Designing a helical minibinder for an Oxynema response regulator

The chemical problem at this site is how to cover a greasy patch with a polar rim. The target, a response regulator from Oxynema, exposes leucines and isoleucines bordered by glutamates, histidines, a glutamine and a lysine. A two-helix binder of 63 residues has to suit both kinds of surface.

Target: MTHSLSSLPSILSVDDDRLIHLLIERMLSDRCRLFIALNAEEALSQLLHQKIDLLLLDVSMPGISGLELCRIVRQLPHCEKIPIIMLTGRNSPFDRVQGCLAGATEYLTKPFQPNKLCQIVDRYLGTSACHSTCVLDDRTSIANR

Starting binder: MLSIEELREMLRVFRRMIRRLGYRVMNNGSPEESRRNIEAIIMLHRIIEKARRLIREKEREAQ

The predicted pose of the binder on its target:
């Protein structure tokens, strides 16, 4: 059976740290079409060219912050309802309120485990189980059982 | 893919955001907030230019 490429969800990852994009690519691999932006301007440029199904958005970017970008995205046509997952090293009650007011769907604290990212993506996009392995398990022992 | 009309609607939203940010710059005393708003205005102008070019490309393809 041949699956259309248009059936894979399109995820935009916005983070000034290139290592984060590589990690997300490995975690989400063949389950999505992954688009990358290193700043808010690149993210908006991607939104001009692509219909994005989910946004992974770093809060602490230089220049235009992730919270500011979230507020902008929520005003755009076709982006009012897309899931926006904020990636952050900060998760105080104030940070969660500010994210909610900006229109964020959920927070994920960095550093995050691969299984947690996949669970959140699956919950909001309804995709199949993710490909990541459990970080805490012995990979050979668990796989053989 | 976004249609020409979807792109034009995005342009209308960006222009409205620029106007609102401009009012905030004129009415806020915080230098840090003003700097962030000016940065956003500059970025939005660049994005509008990109969207206008993309609309022109799509119009040529439809001819």
């Amino acid at each position: 059976m041949t699956h259309s490429l248009s059936s894979l969800p399109s995820i935009l990852s916005v983070d000034d740290d290139r290592l984060i994009h590589l990690l997300i690519e490995r975690m989400l691999s063949d389950r999505c079409r992954l688009f990358i932006a290193l700043n808010a301007e690149e993210a908006l440029s991607q939104l001009l060219h692509q219909k994005i199904d989910l946004l992974l958005l770093d809060v602490s970017m230089p220049g235009i912050s992730g919270l500011e970008l979230c507020r902008i995205v929520r005003q755009l046509p076709h982006c009012e309802k897309i899931p926006i997952i904020m990636l952050t090293g900060r998760n105080s009650p104030f940070d969660r309120v500010q994210g909610c007011l900006a229109g964020a769907t959920e927070y994920l604290t960095k550093p995050f485990q691969p299984n947690k990212l996949c669970q959140i993506v699956d919950r909001y996009l309804g995709t199949s189980a993710c490909h990541s392995t459990c970080v805490l398990d012995d990979r050979t022992s668990i796989a053989n059982r | 893919m976004l249609s020409i009309e979807e792109l034009r609607e995005m342009l209308r939203v960006f222009r409205r955001m620029i106007r609102r940010l401009g009012y905030r710059v004129m009415n806020n005393g915080s230098p840090e907030e003003s700097r962030r708003n000016i940065e956003a205005i500059i970025m939005l102008h660049r994005i509008i230019e990109k969207a206008r070019r993309l609309i022109r490309e799509k119009e040529r393809e439809a001819q």

None of these binders has been made or tested, so all structures and binding effects are computed. Each mutant is built from, and compared with, the best design so far, which I call the working design.

Mutant 1. Lysine in place of Glu6, with tyrosine in place of Arg46, is predicted to leave a far poorer binder. Glu6, on the binder's first helix, hydrogen-bonds to target His78, while Arg46, on the second, forms a salt bridge with target Glu41. The mutant has no reliable pose. Both polar pairings are plausibly lost, but I can't divide the blame.

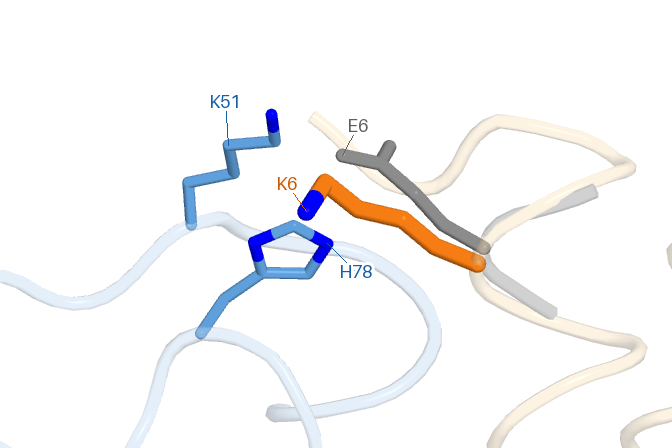
Lysine in place of Glu6, overlaid on the earlier pose near target Lys51 and His78, with the old side chain gray, the new one orange and target residues blue. Each close-up shows one of several predicted models, with close polar atoms joined by dashes; the text follows the consensus of the predictions, so the two can differ.

Mutant 2. My verdict on the prediction for aspartate in place of Glu6 and threonine in place of Glu9 is "much worse". The two glutamates lie against target His78 and Pro77, respectively, and no dependable pose emerges without them. Aspartate keeps the charge, so reach may matter, though both new residues are also poorer helix formers.

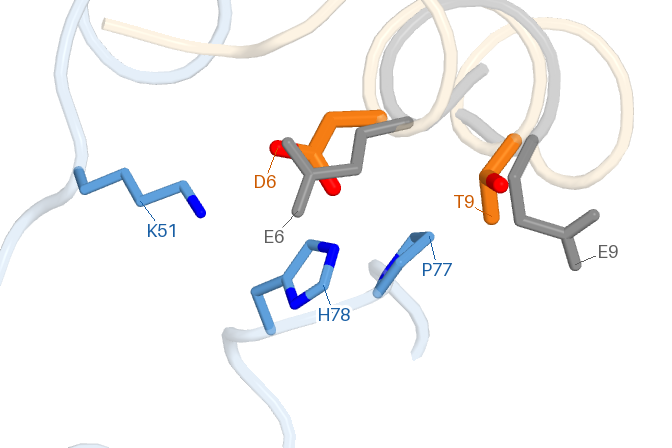
Aspartate in place of Glu6 and threonine in place of Glu9, overlaid on the earlier pose near target Lys51, Pro77 and His78.

Mutant 3. With glutamine in place of Glu9 and lysine in place of Ala51, the modelled hold on the target loosens sharply. The mutant's placement is uncertain. Glutamine is about the size of glutamate, so I suspect the lysine more: it puts a long, charged chain where a methyl group rests on target Leu48.

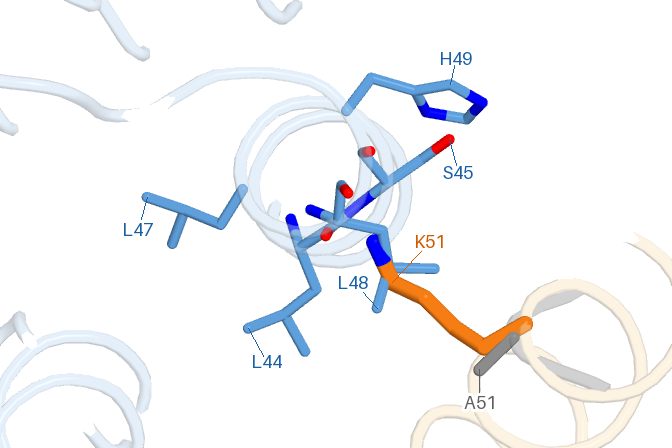
Lysine in place of Ala51, overlaid on the earlier pose near target Leu44, Ser45, Leu47, Leu48 and His49.

Mutant 4. Given glycine in place of Glu9 and leucine in place of Ile47, the binder is expected to bind less strongly. Glycine only grazes target Pro77. The new leucine keeps target Leu44 and picks up Ser45, but loses Glu41 and Leu48. The pose shifts, bringing binder Leu2 and Met10 against target His78, which apparently does not compensate.

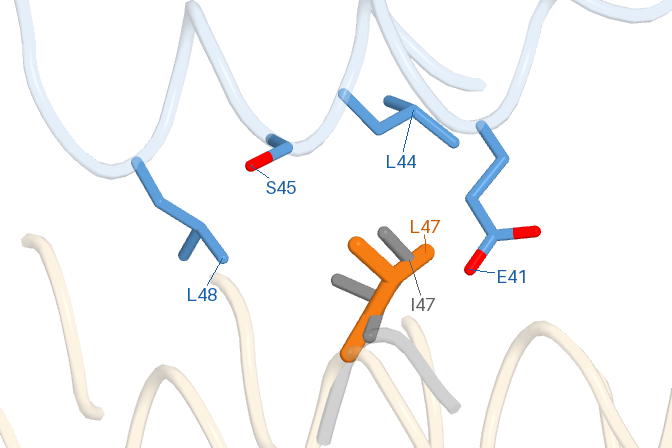
Leucine in place of Ile47, with target Glu41, Leu44, Ser45 and Leu48.

Mutant 5. The variant with phenylalanine in place of Met10 is predicted to be neither stronger nor weaker. The ring keeps methionine's contacts with target Leu48, Leu76 and Pro77 and adds Leu47, while binder Val13 gains target Leu76. Either hydrophobic side chain seems to serve, and the working design keeps methionine.

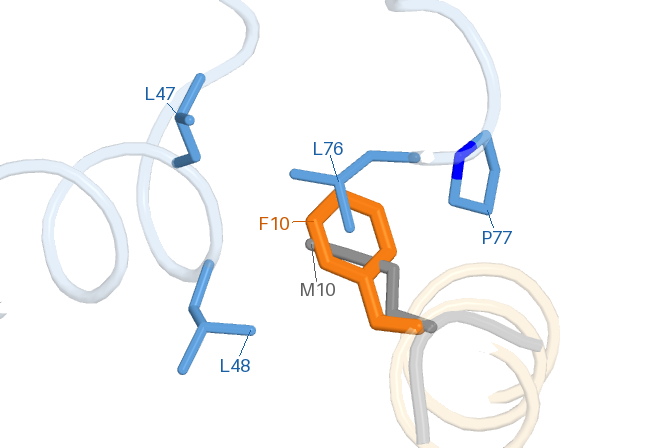
Phenylalanine in place of Met10, with target Leu47, Leu48, Leu76 and Pro77.

Mutant 6. Methionine in place of both Arg36 and Ala40 should, by the prediction, leave binding essentially unchanged. The original second-helix residues only brush target Ile64, and neither methionine finds a lasting partner. The pose shifts and binder Arg19 forms a salt bridge with target Glu80, for no net benefit.

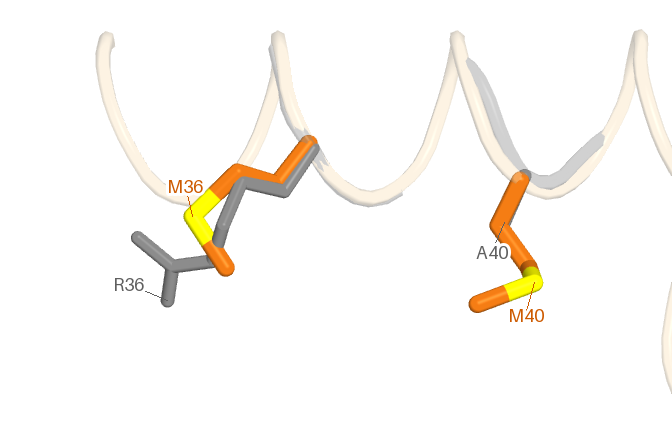
Methionine in place of Arg36 and Ala40, with the old binder overlaid on the new pose and no target residue near enough to draw.

Mutant 7. For asparagine in place of Ile47 and leucine in place of Lys50, the computed result is much worse, with no trustworthy pose. Ile47 covers target Leu44 and Leu48, a poor setting for an amide that needs hydrogen-bond partners. The other edit removes a salt bridge to target Glu41, so either could contribute.

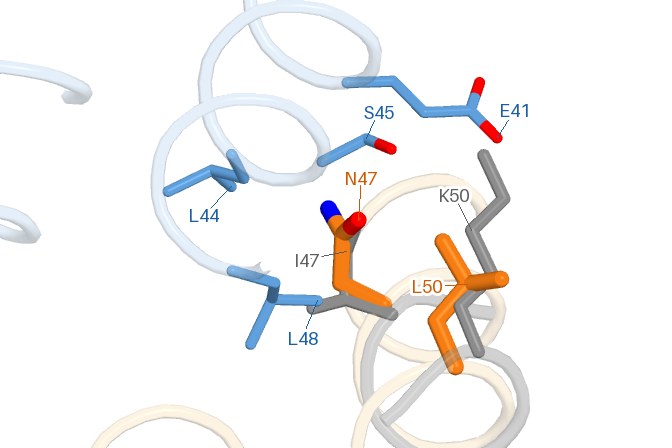
Asparagine in place of Ile47 and leucine in place of Lys50, with target Glu41, Leu44, Ser45 and Leu48.

Mutant 8. With isoleucine in place of Ala40, the predicted hold tightens. Alanine hardly reaches target Ile64, whereas isoleucine sits against both Ile64 and Glu68. Binder Arg36 also gains target Glu68, and binder Glu39 gains Ile64. A compact, branched group seems to fill this gap in a way that methionine, in its double mutant, does not. This becomes the working design.

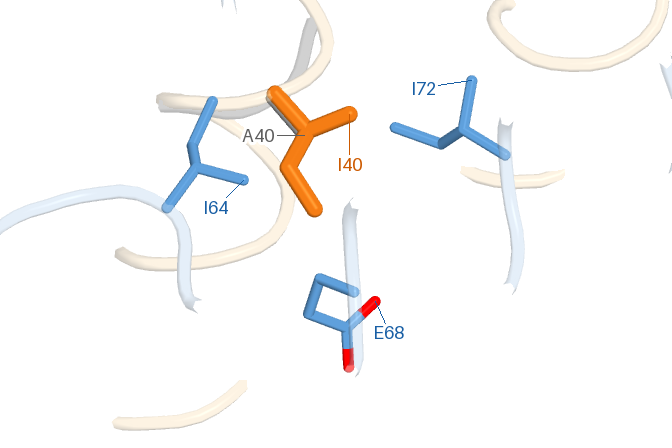
Isoleucine in place of Ala40, with target Ile64, Glu68 and Ile72.

Mutant 9. If the binder takes serine in place of Leu44 and tryptophan in place of Ile47, it is expected to bind far less strongly. Tryptophan keeps target Leu44 and Leu48, even hydrogen-bonding to the former's backbone, but loses Glu41 and Ser45. Serine gives up an already faint contact with target Leu44. Binder Phe14 gains target Leu44 and Ile72, but binder Leu2 and Glu6 lose target Lys51, and binder Met10 trades Leu48 for His78. The large ring may be disturbing the fit of the first helix.

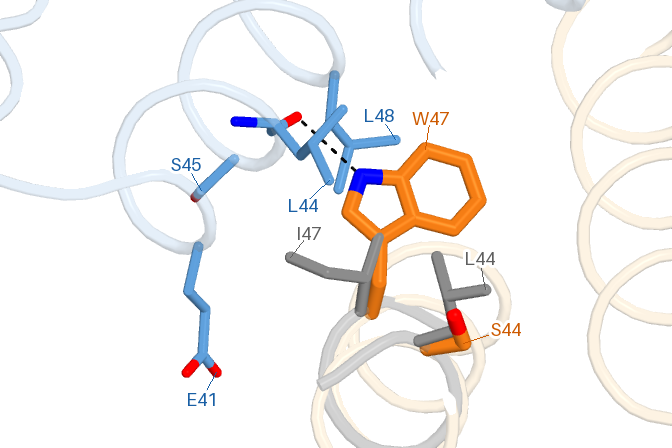
Tryptophan in place of Ile47 and serine in place of binder Leu44, with target Glu41, Leu44, Ser45 and Leu48.

Mutant 10. The variant with lysine in place of Arg36 and arginine in place of Ala51 is much the weaker binder in the prediction, and has no settled pose. Arg36 lies against target Glu68, and lysine at least preserves its charge. As in mutant 3, I suspect the long cation beside target Leu48, though neither mutant isolates it.

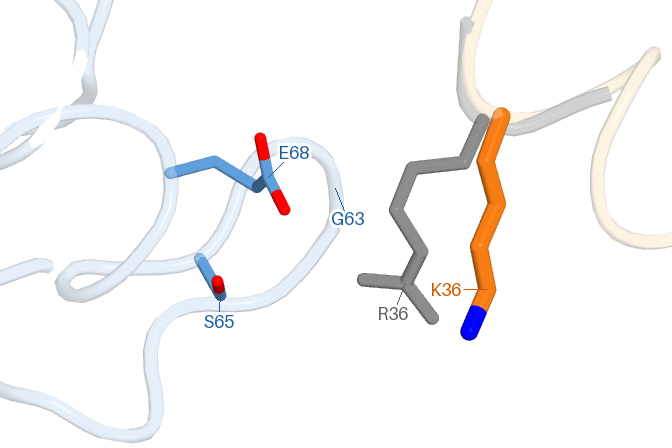
Lysine in place of Arg36, overlaid on the earlier pose near target Gly63, Ser65 and Glu68.

Mutant 11. Alanine in place of Val13, with valine in place of Lys50, is predicted to make a better binder. Valine at 50 exchanges the salt bridge to target Glu41 for nonpolar contact with Leu48. Alanine touches target Gln75 and Pro77 more lightly than Val13 does, and binder Met17 gains target Leu76. Better coverage of the leucines may explain the gain, as may alanine's preference for helices. Since the Lys50 bridge is dispensable here, asparagine looks the likelier problem in mutant 7. Both edits carry forward.

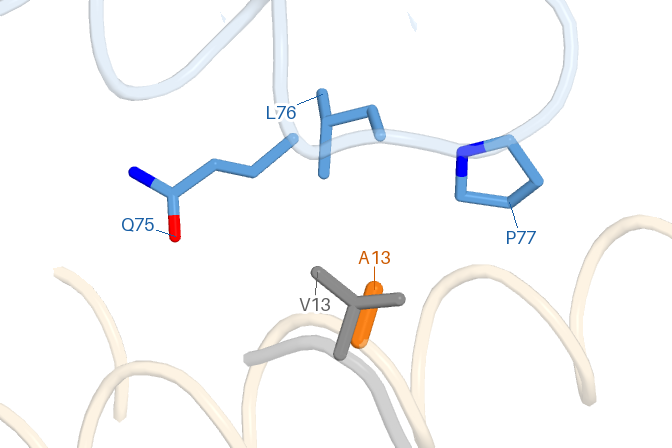
Alanine in place of Val13, with target Gln75, Leu76 and Pro77.

Mutant 12. Lysine in place of both Met43 and Arg46 comes out much worse in the prediction. Met43 spans target Ala40, Glu41, Leu44 and Ile64, of which lysine retains only Ile64. At 46, the salt bridge to target Glu41 fades to a glancing contact. A charge probably suits the first spot poorly, and charge alone seems insufficient at the second.

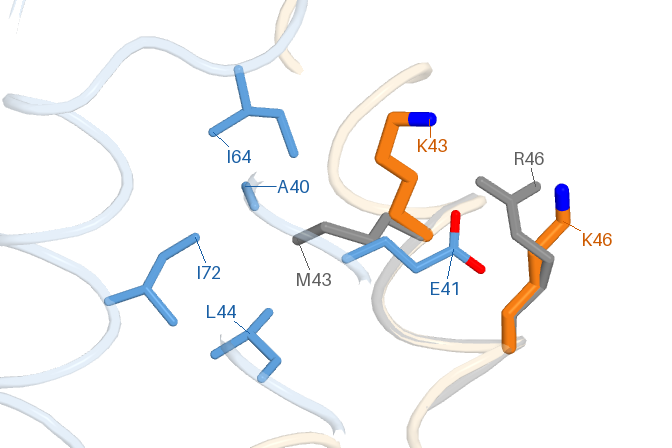
Lysine in place of Met43 and Arg46, with target Ala40, Glu41, Leu44, Ile64 and Ile72.

Mutant 13. With tyrosine in place of Leu2 and isoleucine in place of Met17, the computed hold tightens. Tyrosine, in the binder's opening loop, keeps target Lys51 and trades Leu48 for His78, a rim that plausibly suits a polar aromatic. Isoleucine keeps target Gln75 but loses Ile72 and Leu76. Binder Ala13 settles onto target Pro77, while binder Met10 loses Leu76. The contacts don't clearly explain the gain, and both edits join the working design.

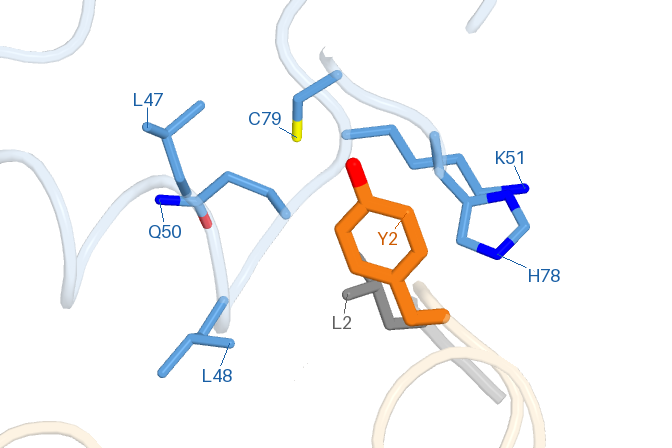
Tyrosine in place of Leu2, with target Leu47, Leu48, Gln50, Lys51, His78 and Cys79.

Mutant 14. Given arginine in place of Glu39, the binder is expected to bind about as strongly as before. Glutamate lies against the target loop at Gly63 and Ile64, and arginine keeps only Gly63. Neither forms a salt bridge, which may be why reversing the charge matters so little.

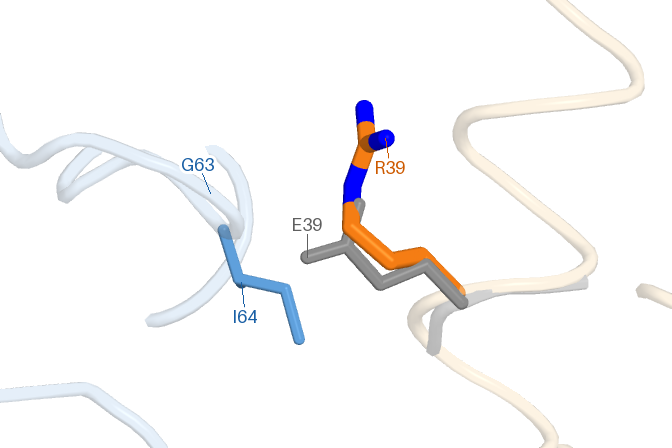
Arginine in place of Glu39, with target Gly63 and Ile64.

Mutant 15. The variant with valine in place of Leu7 and tyrosine in place of Leu44 is predicted to be far weaker. Valine loses a faint contact with target Leu48. Tyrosine reaches target Ile72, and binder Tyr2 gains target Leu48, but the Glu6 salt bridge to target Lys51 goes, as does Ile40's contact with target Glu68. Both original leucines hardly touch the target, so their job may be to support the binder's own packing.

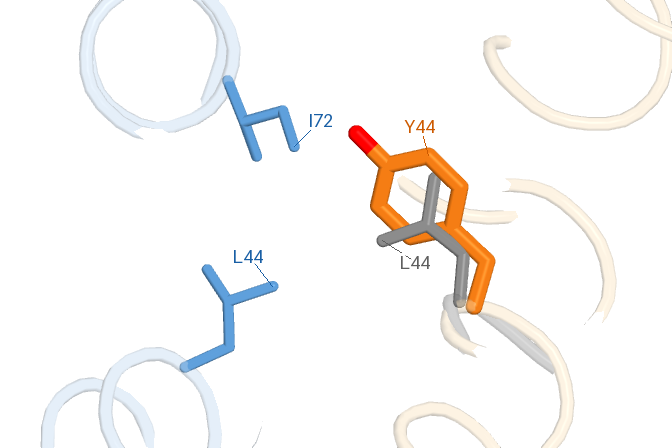
Tyrosine in place of binder Leu44, with target Leu44 and Ile72.

Mutant 16. Glycine in place of Met1, with alanine in place of Glu39, leaves predicted binding about the same. Either residue at the binder's tip merely skims target His49 and Lys51. Alanine loses target Gly63 and only brushes Ile64, again suggesting that position 39 contributes little.

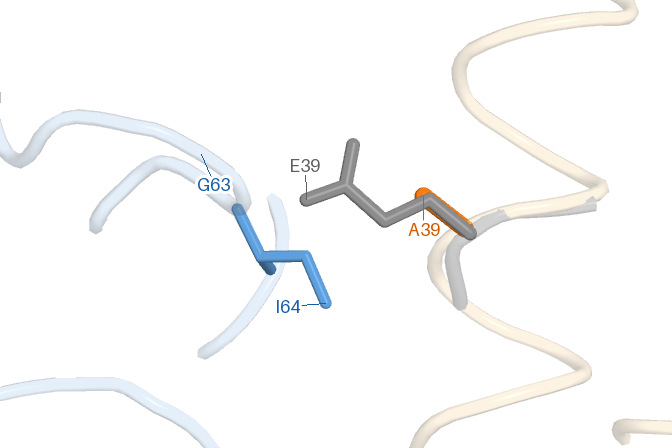
Alanine in place of Glu39, with target Gly63 and Ile64.

Mutant 17. Phenylalanine in place of Met10, now on the updated working design, gets a prediction I'd sum up as neutral. The ring adds target Leu76, His78 and Cys79 to methionine's Leu48 and Pro77. However, binder Ala13 loses target Pro77 and binder Ala51 loses target Leu48, which may cancel any gain. Methionine stays.

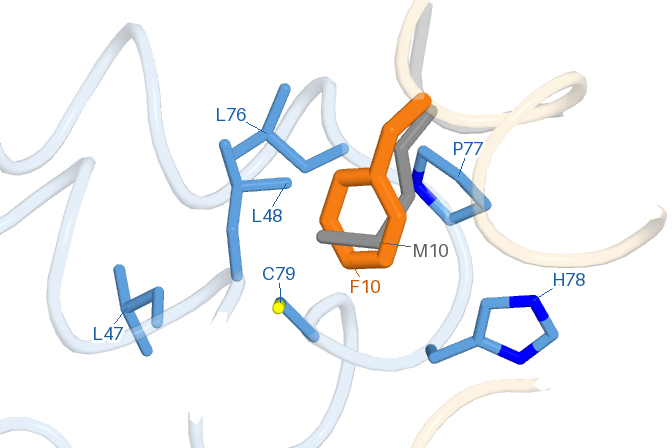
Phenylalanine in place of Met10, with target Leu47, Leu48, Leu76, Pro77, His78 and Cys79.

The best design overall is mutant 13, carrying Tyr2, Ala13, Ile17, Ile40 and Val50. It is predicted to bind far better than the starting binder, with a confidently modelled interface.

Final binder: MYSIEELREMLRAFRRIIRRLGYRVMNNGSPEESRRNIEIIIMLHRIIEVARRLIREKEREAQ

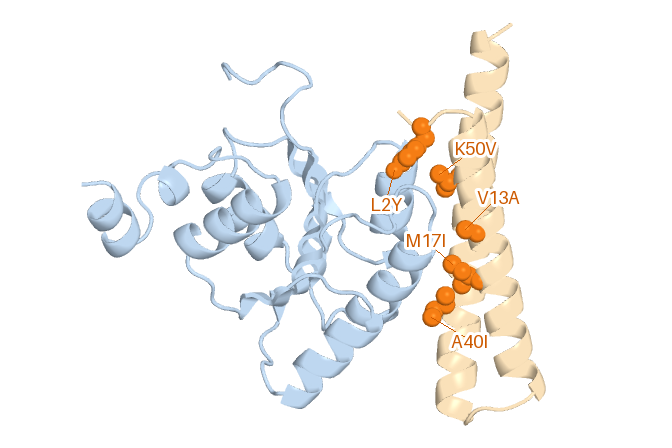
The final complex, with the target pale blue, the binder pale orange and side chains that differ from the start as orange spheres.

For this target, the predictions favor a well-fitted nonpolar center. Binder Met43 and Ile47 cover target Leu44, while binder Met10, Phe14, Val50, Ala51 and Leu54 surround target Leu48. Small Ala13 lies against target Leu76 and Pro77. The clearest single lesson is a branched hydrophobe at binder position 40, against target Ile64 and Glu68.

Around the rim, they favor long polar side chains: binder Glu6 toward target Lys51 and His78, Glu9 toward Pro77 and His78, Arg36 toward Glu68, and Arg46 toward Glu41. Binder Tyr2 also fits by target Lys51 and His78. Binder positions 1 and 39 look tolerant, and 10 accepts methionine or phenylalanine.

The predictions argue against a positive charge at binder position 43 or 51, a polar or very bulky residue at 47, and replacing Glu6, Glu9, Arg46 or the binder's own Leu44. Those warnings all come from paired edits, so the blame on any one position remains an inference.